A binder for this site on dihydrofolate reductase from a Chitinophagaceae bacterium faces a mixed chemical problem. It must cover greasy side chains on the target's helices while accommodating the charged groups and exposed backbone around them. The candidate is a 77-residue minibinder. Every structure here is computed, and each gain, loss or neutral effect is likewise an estimate rather than a measurement.

Target sequence: MIILAAAAGKNNELGRESGVPLWDLPDEYARFRKSIIGHPIIIGRKSYDVIKEPLKGSLNIVITHNKDYNGNGALVVHSLEEALEKVKTEKIIYIIGGGYIFEMALPIADRIEISRIDASFPEATAFFPAFSTNEWTLLSSSKHGIDLRHKYAFTYEVWERKNRILSI

Starting binder: MKKLTFEELRKMVKEDGGLIREFYLRTGKLTLKDEESRKILEELFEERGYTPEQKERPYNAIKYLSGELYDEDDDDF

Modelled complex:
Amino acid sequence: MIILAAAAGKNNELGRESGVPLWDLPDEYARFRKSIIGHPIIIGRKSYDVIKEPLKGSLNIVITHNKDYNGNGALVVHSLEEALEKVKTEKIIYIIGGGYIFEMALPIADRIEISRIDASFPEATAFFPAFSTNEWTLLSSSKHGIDLRHKYAFTYEVWERKNRILSI
Amino acid sequence: MKKLTFEELRKMVKEDGGLIREFYLRTGKLTLKDEESRKILEELFEERGYTPEQKERPYNAIKYLSGELYDEDDDDF
Repeated sequence: MIILAAAAGKNNELGRESGVPLWDLPDEYARFRKSIIGHPIIIGRKSYDVIKEPLKGSLNIVITHNKDYNGNGALVVHSLEEALEKVKTEKIIYIIGGGYIFEMALPIADRIEISRIDASFPEATAFFPAFSTNEWTLLSSSKHGIDLRHKYAFTYEVWERKNRILSI
Repeated sequence: MKKLTFEELRKMVKEDGGLIREFYLRTGKLTLKDEESRKILEELFEERGYTPEQKERPYNAIKYLSGELYDEDDDDF
């Protein structure tokens, strides 16, 4: 099972060129970190540069075209195909961004776990790909309101790709 | 061989994503380096009625996903 895991604004905003976060949502981040424990994660080099070191509890696989990239404890690969080959025996695989990686992986993803932030971020330069409700079914939705630690409300959504009629 | 931009990849995924997914489901791969994978892609083209002009995009998309085509000036992999 291949899962795209993201948080995005109303207009699919993921981040900005500086790498400075667009939001700070500790409960969303904690939920995400818990979900990936014991499962490999696939991340693009630009997003990995922002976190600087492997996320604990998971095998981290970094995709880059740079043959000399130092993964700093992450496994370095040079294509999406190579990343998937490294984890082909795994039951659950998380793809955690950025926008370029999500775009490439959307055709092969089985689930989307996305926190939809109830705000717009005009400074964004990276975006989550649009996906159609003709191809994807909402399995669950869980709202989190504004509080002392959360400037924005958000809704945690789990989407599953619709069944194909032709399976043989 | 021509390098792809991010915008070109977005267009390919948007227009041919269903074929790319079916290719992945049948082969377990995102590469055209082996003859069996190339044969399966040609079978998919025939099933879906692709014209010769329409075949170029999914070929290039799969080559990008395997690392054969990429934008050297934009390492957003």

Initially, the binder's first helix lies along target Tyr100, Glu103, Met104 and Pro107, its third helix meets Leu80 and Glu81, and its acidic tail reaches Arg45, Lys46 and His65. Each step applies replacements to the incumbent, the best design so far, and is judged against it.

Step 1 changes binder Phe6 to Leu and Gly18 to Ser. The predicted effect is positive, and this variant becomes the incumbent. The smaller side chain at position 6 trades target Tyr100 for Glu103, while Ser18 only grazes Arg164. Binder Leu4 gains a backbone hydrogen bond to Tyr100 and Val13 reaches Leu106, although Phe77 loses its backbone bond with target Arg45. A better-seated first helix may explain the gain.

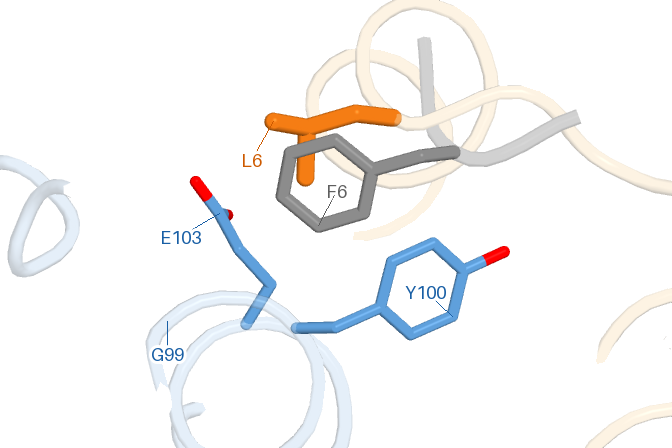
Phe6 to Leu near target Gly99, Tyr100 and Glu103, with the old side chain gray, the new one orange and target residues blue. These views use one predicted model apiece and draw its polar contacts as dashes; the text goes by what most predictions agree on, which may be fewer bonds.

Step 2 changes binder Leu9 to Ile, Arg21 to His, Asp76 to Glu and Phe77 to Gln. The modelled interaction gets much weaker. Branched Ile9 hardly reaches target Tyr100 and Met104, against which leucine packed. His21, shorter and mostly uncharged, loses arginine's salt bridge with Asp110 and its hydrogen bonds to the target backbone. The tail replacements add little, and the pose shifts.

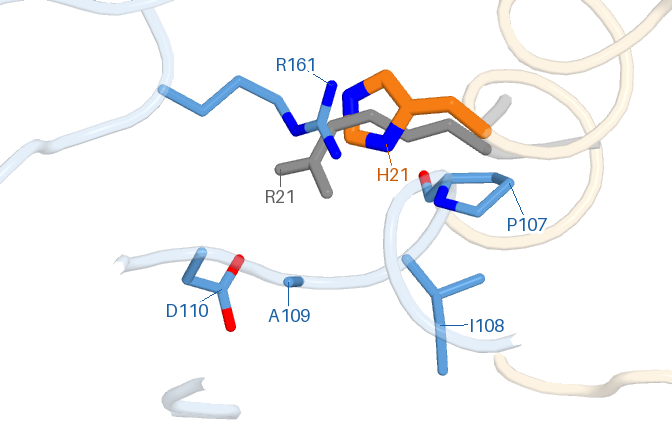
Arg21 to His beside target Pro107, Ile108, Ala109, Asp110 and Arg161.

Step 3 changes binder Leu6 to Phe, Leu41 to Ala and Asp75 to Glu. The combination is predicted to be harmful. The longer Glu75 forms a salt bridge with target Lys46, but Phe6 returns to Tyr100 and binder Leu9 and Val13 lose their contacts with Glu103 and Leu106. Position 41 makes no lasting target contact either way.

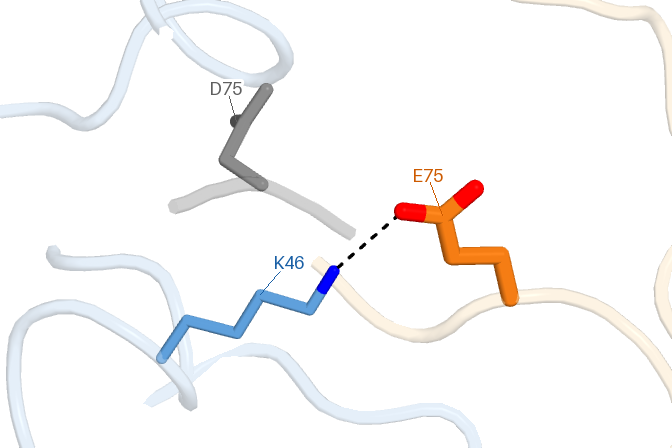
Asp75 to Glu near target Lys46, with the old binder overlaid on the new pose.

Step 4 changes only binder Leu6 to Phe and Leu41 to Ala. The predicted effect is negative, so the previous decline does not require Glu75. Phe6 again exchanges target Glu103 for Tyr100, and binder Val13 loses Leu106. The backbone bonds that Phe77 gains with target Arg45 and Lys46 apparently do not compensate.

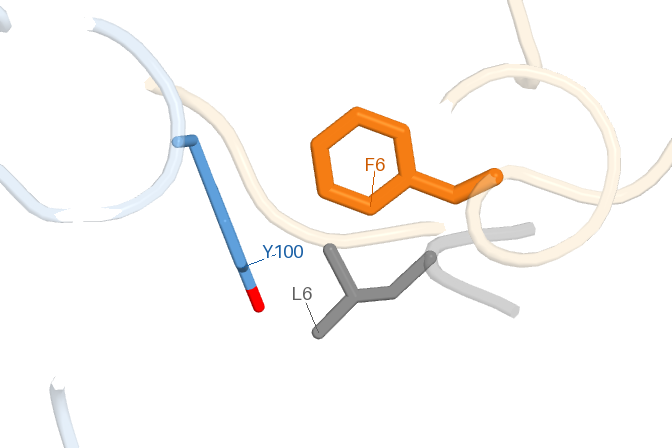
Leu6 to Phe near target Tyr100, with the old binder overlaid on the new pose.

Step 5 changes binder Gly28 to Lys and Phe77 to Ile. The modelled interaction weakens. Yet Ile77 packs against target Ile63 and Ile101 and bonds to the backbone of Arg45 and Lys46, where the incumbent's Phe77 has no stable contact. The contacts do not explain the loss. Lys28 stays clear of the target, but may strain a loop that relied on glycine's flexibility.

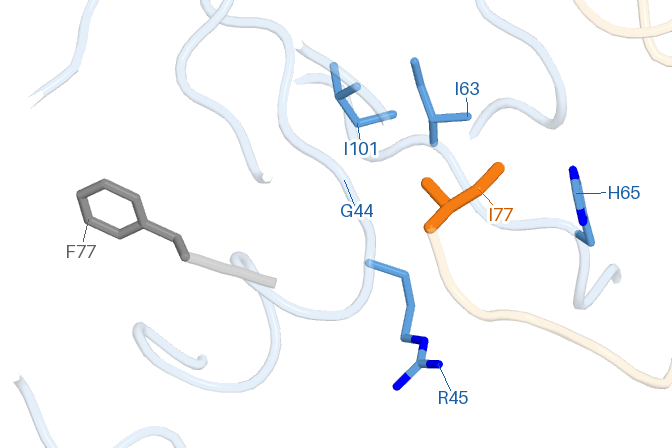
Phe77 to Ile among target Arg45, Ile63, His65 and Ile101, with the old binder overlaid on the new pose.

Step 6 changes binder Leu6 to Phe, Leu9 to Phe and Pro58 to Ala. Together they are predicted to be helpful, and all are carried forward. Phe6 now spans target Tyr100, Glu103 and Met104, while Phe9 narrows its position's contacts to Met104, whose flexible, sulfur-bearing side chain suits aromatic rings. Binder Phe77 gains backbone bonds with Arg45 and Lys46. Given steps 3 and 4, the value of Phe6 seems to depend on its neighbor, though Ala58, away from the target, may also help by regularizing the third helix.

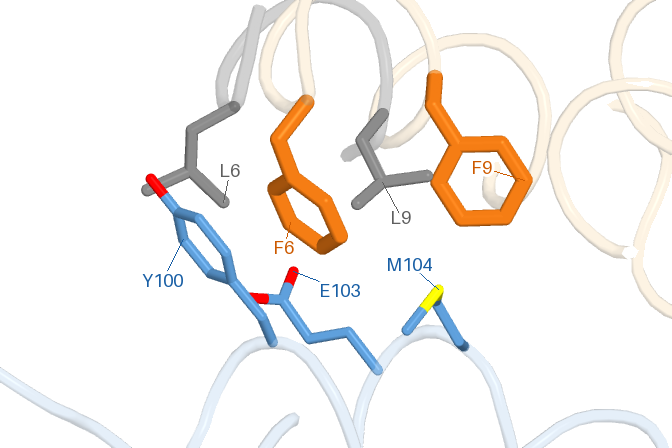
Leu6 to Phe and Leu9 to Phe against target Tyr100, Glu103 and Met104, with the old binder overlaid on the new pose.

Step 7 changes binder Ser18 to Thr and Phe77 to Ile. The predicted effect is negative. Ile77 keeps the backbone bonds and much of the ring's packing but loses target Ile101, and binder Asp75 and Asp76 lose their salt bridges with Lys46 and Arg45. Thr18 merely brushes Glu135. Isoleucine may fill this pocket less well, unsettling the tail.

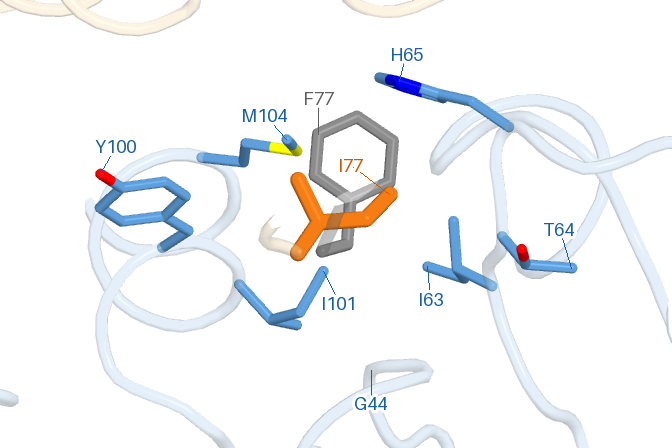
Phe77 to Ile among target Ile63, Thr64, His65, Tyr100, Ile101 and Met104.

Step 8 changes binder Phe9 to Leu and Leu65 to Pro. The modelled interaction becomes far weaker, and the pose moves. Leu9 still packs against target Met104, but Pro65 gives up leucine's backbone hydrogen bonds with Leu80 and Glu81 and scarcely touches Met104. Proline lacks an amide hydrogen and distorts helices, making it the likelier cause.

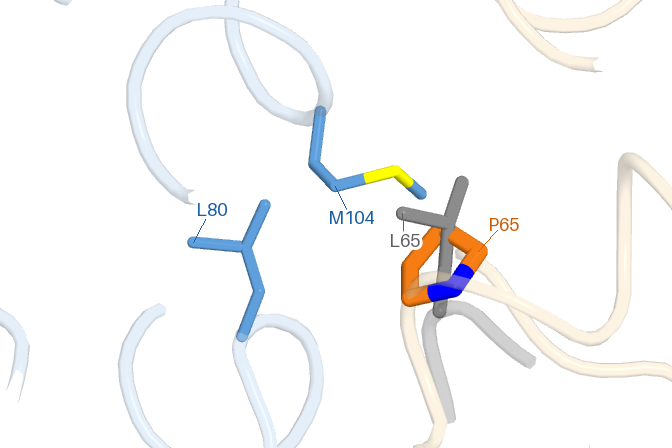
Leu65 to Pro near target Leu80 and Met104.

Step 9 changes binder Arg21 to Gln and Tyr70 to Gly. The pair is predicted to be very harmful. Gln21 retains the packing on target Pro107 and Arg161, removes a nearby like charge and hydrogen-bonds to Arg164, which looks benign. Gly70, however, forfeits tyrosine's packing and hydrogen bond with target His65, and the tail's salt bridges at Asp75 and Asp76 disappear. Tyr70 may therefore hold the tail in position.

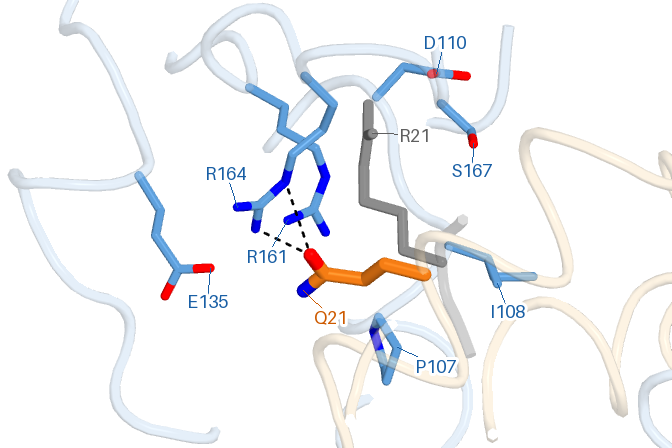
Arg21 to Gln near target Pro107, Asp110, Arg161 and Arg164.

Step 10 changes binder Arg10 to Lys, Ile20 to Val, Arg21 to Leu and Phe77 to Pro. The predicted effect is strongly negative. The original residues engage target Glu103, Pro107 and the pocket around Ile63, but the variant cannot be placed reliably, so no particular contact can be blamed.

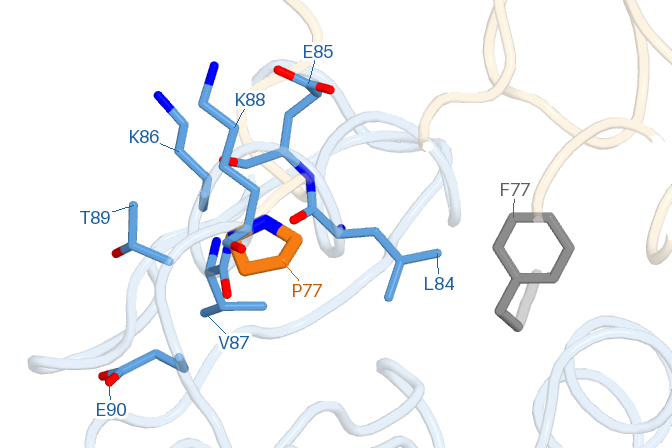
Phe77 to Pro, with the variant overlaid on the earlier pose and target Leu84 through Glu90 drawn.

Step 11 changes binder Asp76 to Pro and Phe77 to Tyr. The modelled interaction gets weaker. Tyr77 preserves the backbone bonds and most of the packing. Pro76 rests on target His65 and Tyr100 but cannot supply aspartate's salt bridge with Arg45 or its hydrogen bonds to Thr64 and His65. Binder Asp75 switches from Lys46 to Arg45, perhaps an incomplete substitute.

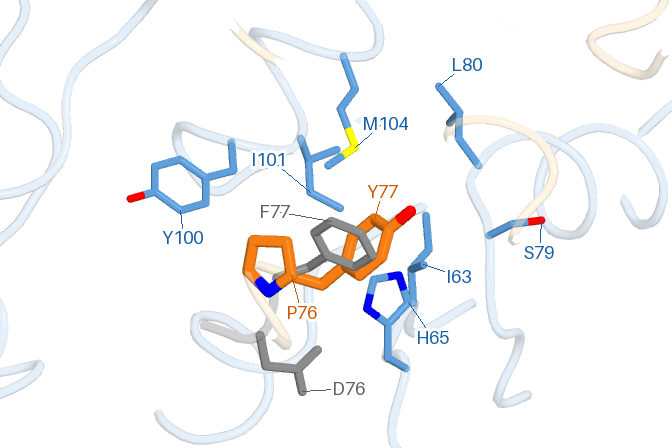
Asp76 to Pro and Phe77 to Tyr near target Ile63, His65, Tyr100, Ile101 and Met104.

Step 12 changes binder Glu22 to Gln, Tyr64 to Asp and Ser66 to Tyr. The predicted harm is large. Gln22 remains peripheral, while small, charged Asp64 abandons target Met104. Bulky Tyr66 moves onto Leu80 and Met104, the pose shifts, and binder Leu65 loses its backbone bonds with Leu80 and Glu81. The new ring's contacts seem to come at the expense of an existing anchor.

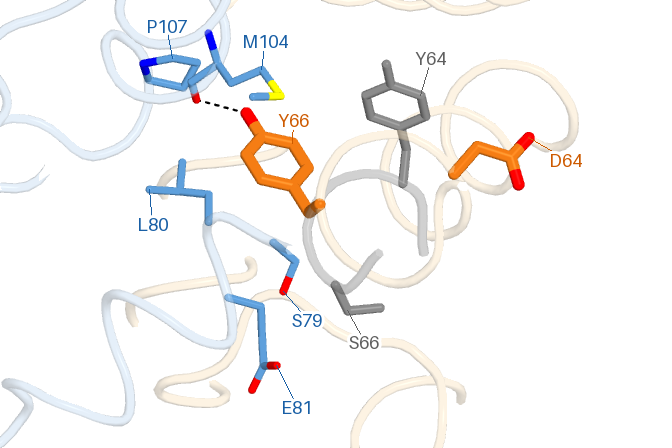
Tyr64 to Asp and Ser66 to Tyr near target Leu80, Glu81, Met104 and Pro107.

Step 13 changes binder Lys11 to Glu, Leu41 to Ala, Pro52 to Glu and Tyr59 to Lys. The modelled interaction gets stronger, and this variant takes over as incumbent. None of these positions contacts the target steadily, before or after, and binder Tyr24 simply gains packing on target Leu84. Contacts explain little here; the benefit may lie in the binder's own fold or surface charge.

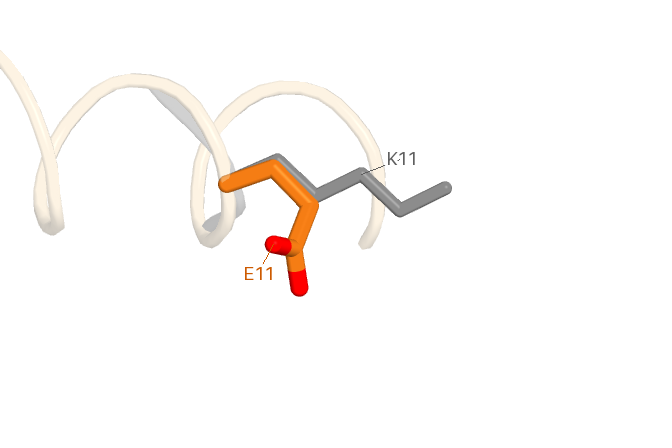
Lys11 to Glu, with no target residue close enough to draw.

Step 14 changes binder Ile20 to Val, Leu65 to Ala and Phe77 to Leu. The predicted effect is sharply negative. Val20 keeps target Pro107, but Ala65 loses the backbone bonds and hardly reaches Met104, and Leu77 leaves the pocket. In the shifted pose, binder Phe6 also loses its packing. Shrinking two hydrophobic anchors at once probably undermines the whole arrangement.

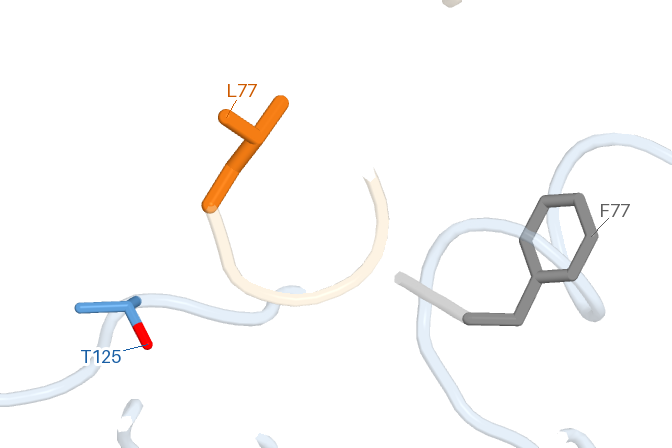
Phe77 to Leu near target Thr125, with the old binder overlaid on the new pose.

Step 15 changes binder Leu30 to Phe and Leu65 to Trp. The modelled interaction is much weaker. Phe30 trades target Leu80 for Leu84. Trp65 spreads over Leu80, Met104 and Pro107 but loses the backbone bonds with Leu80 and Glu81, while binder Ile20, Tyr24 and Thr31 each shed packing. The larger rings appear to crowd their neighbors.

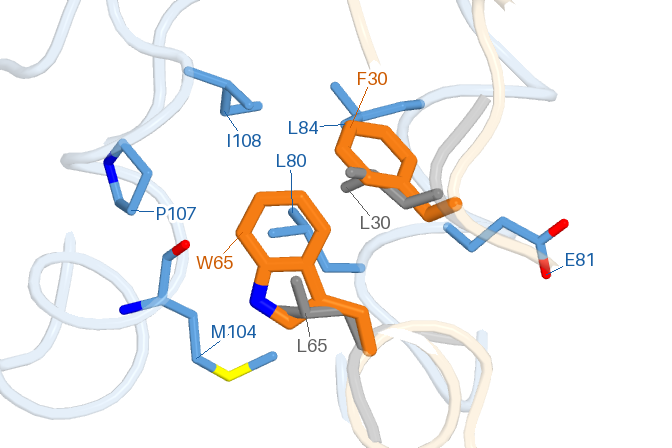
Leu30 to Phe and Leu65 to Trp near target Leu80, Glu81, Leu84, Met104, Pro107 and Ile108.

The best design overall comes from step 13. It has a confidently modelled interface and a predicted interaction far stronger than the starting binder's.

Final binder: MKKLTFEEFREMVKEDGSLIREFYLRTGKLTLKDEESRKIAEELFEERGYTEEQKERAKNAIKYLSGELYDEDDDDF

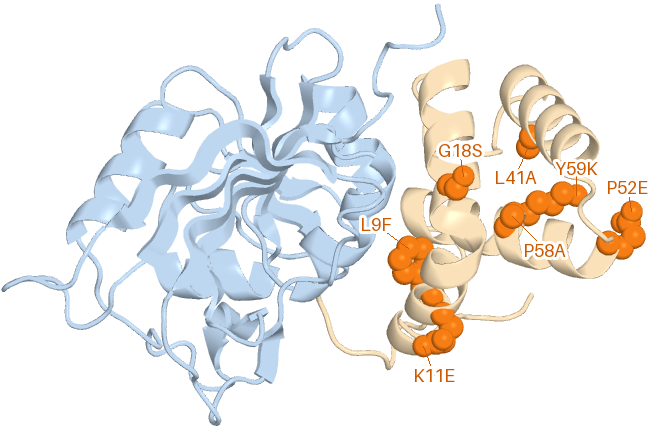
The final complex, with the target pale blue, the binder pale orange and side chains that differ from the start as orange spheres.

The predictions favor a close-fitting hydrophobic cover over target Met104, supplied by binder Phe6 and Phe9 together with Tyr64 and Leu65. Binder Val13, Ile20, Tyr24 and Leu30 extend it across Pro107, Ile108, Leu84 and Leu80. Position 65 appears to need a medium-sized side chain that lets its backbone bond to target Leu80 and Glu81. At the edges, the favored design pairs binder Arg10 with Glu103, Arg21 with Asp110, and Asp75 and Asp76 with Lys46 and Arg45. Tyr70 holds target His65, and Phe77 fills the pocket at Ile63 and Ile101.

Because replacements came in groups, these preferences are inferences. They argue against proline, alanine or tryptophan at 65, charge at 64 combined with bulk at 66, and giving up Arg21, Tyr70, Asp76 or Phe77. They also favor exploring positions away from the interface, and preserving a well-fitted anchor over merely adding contacts.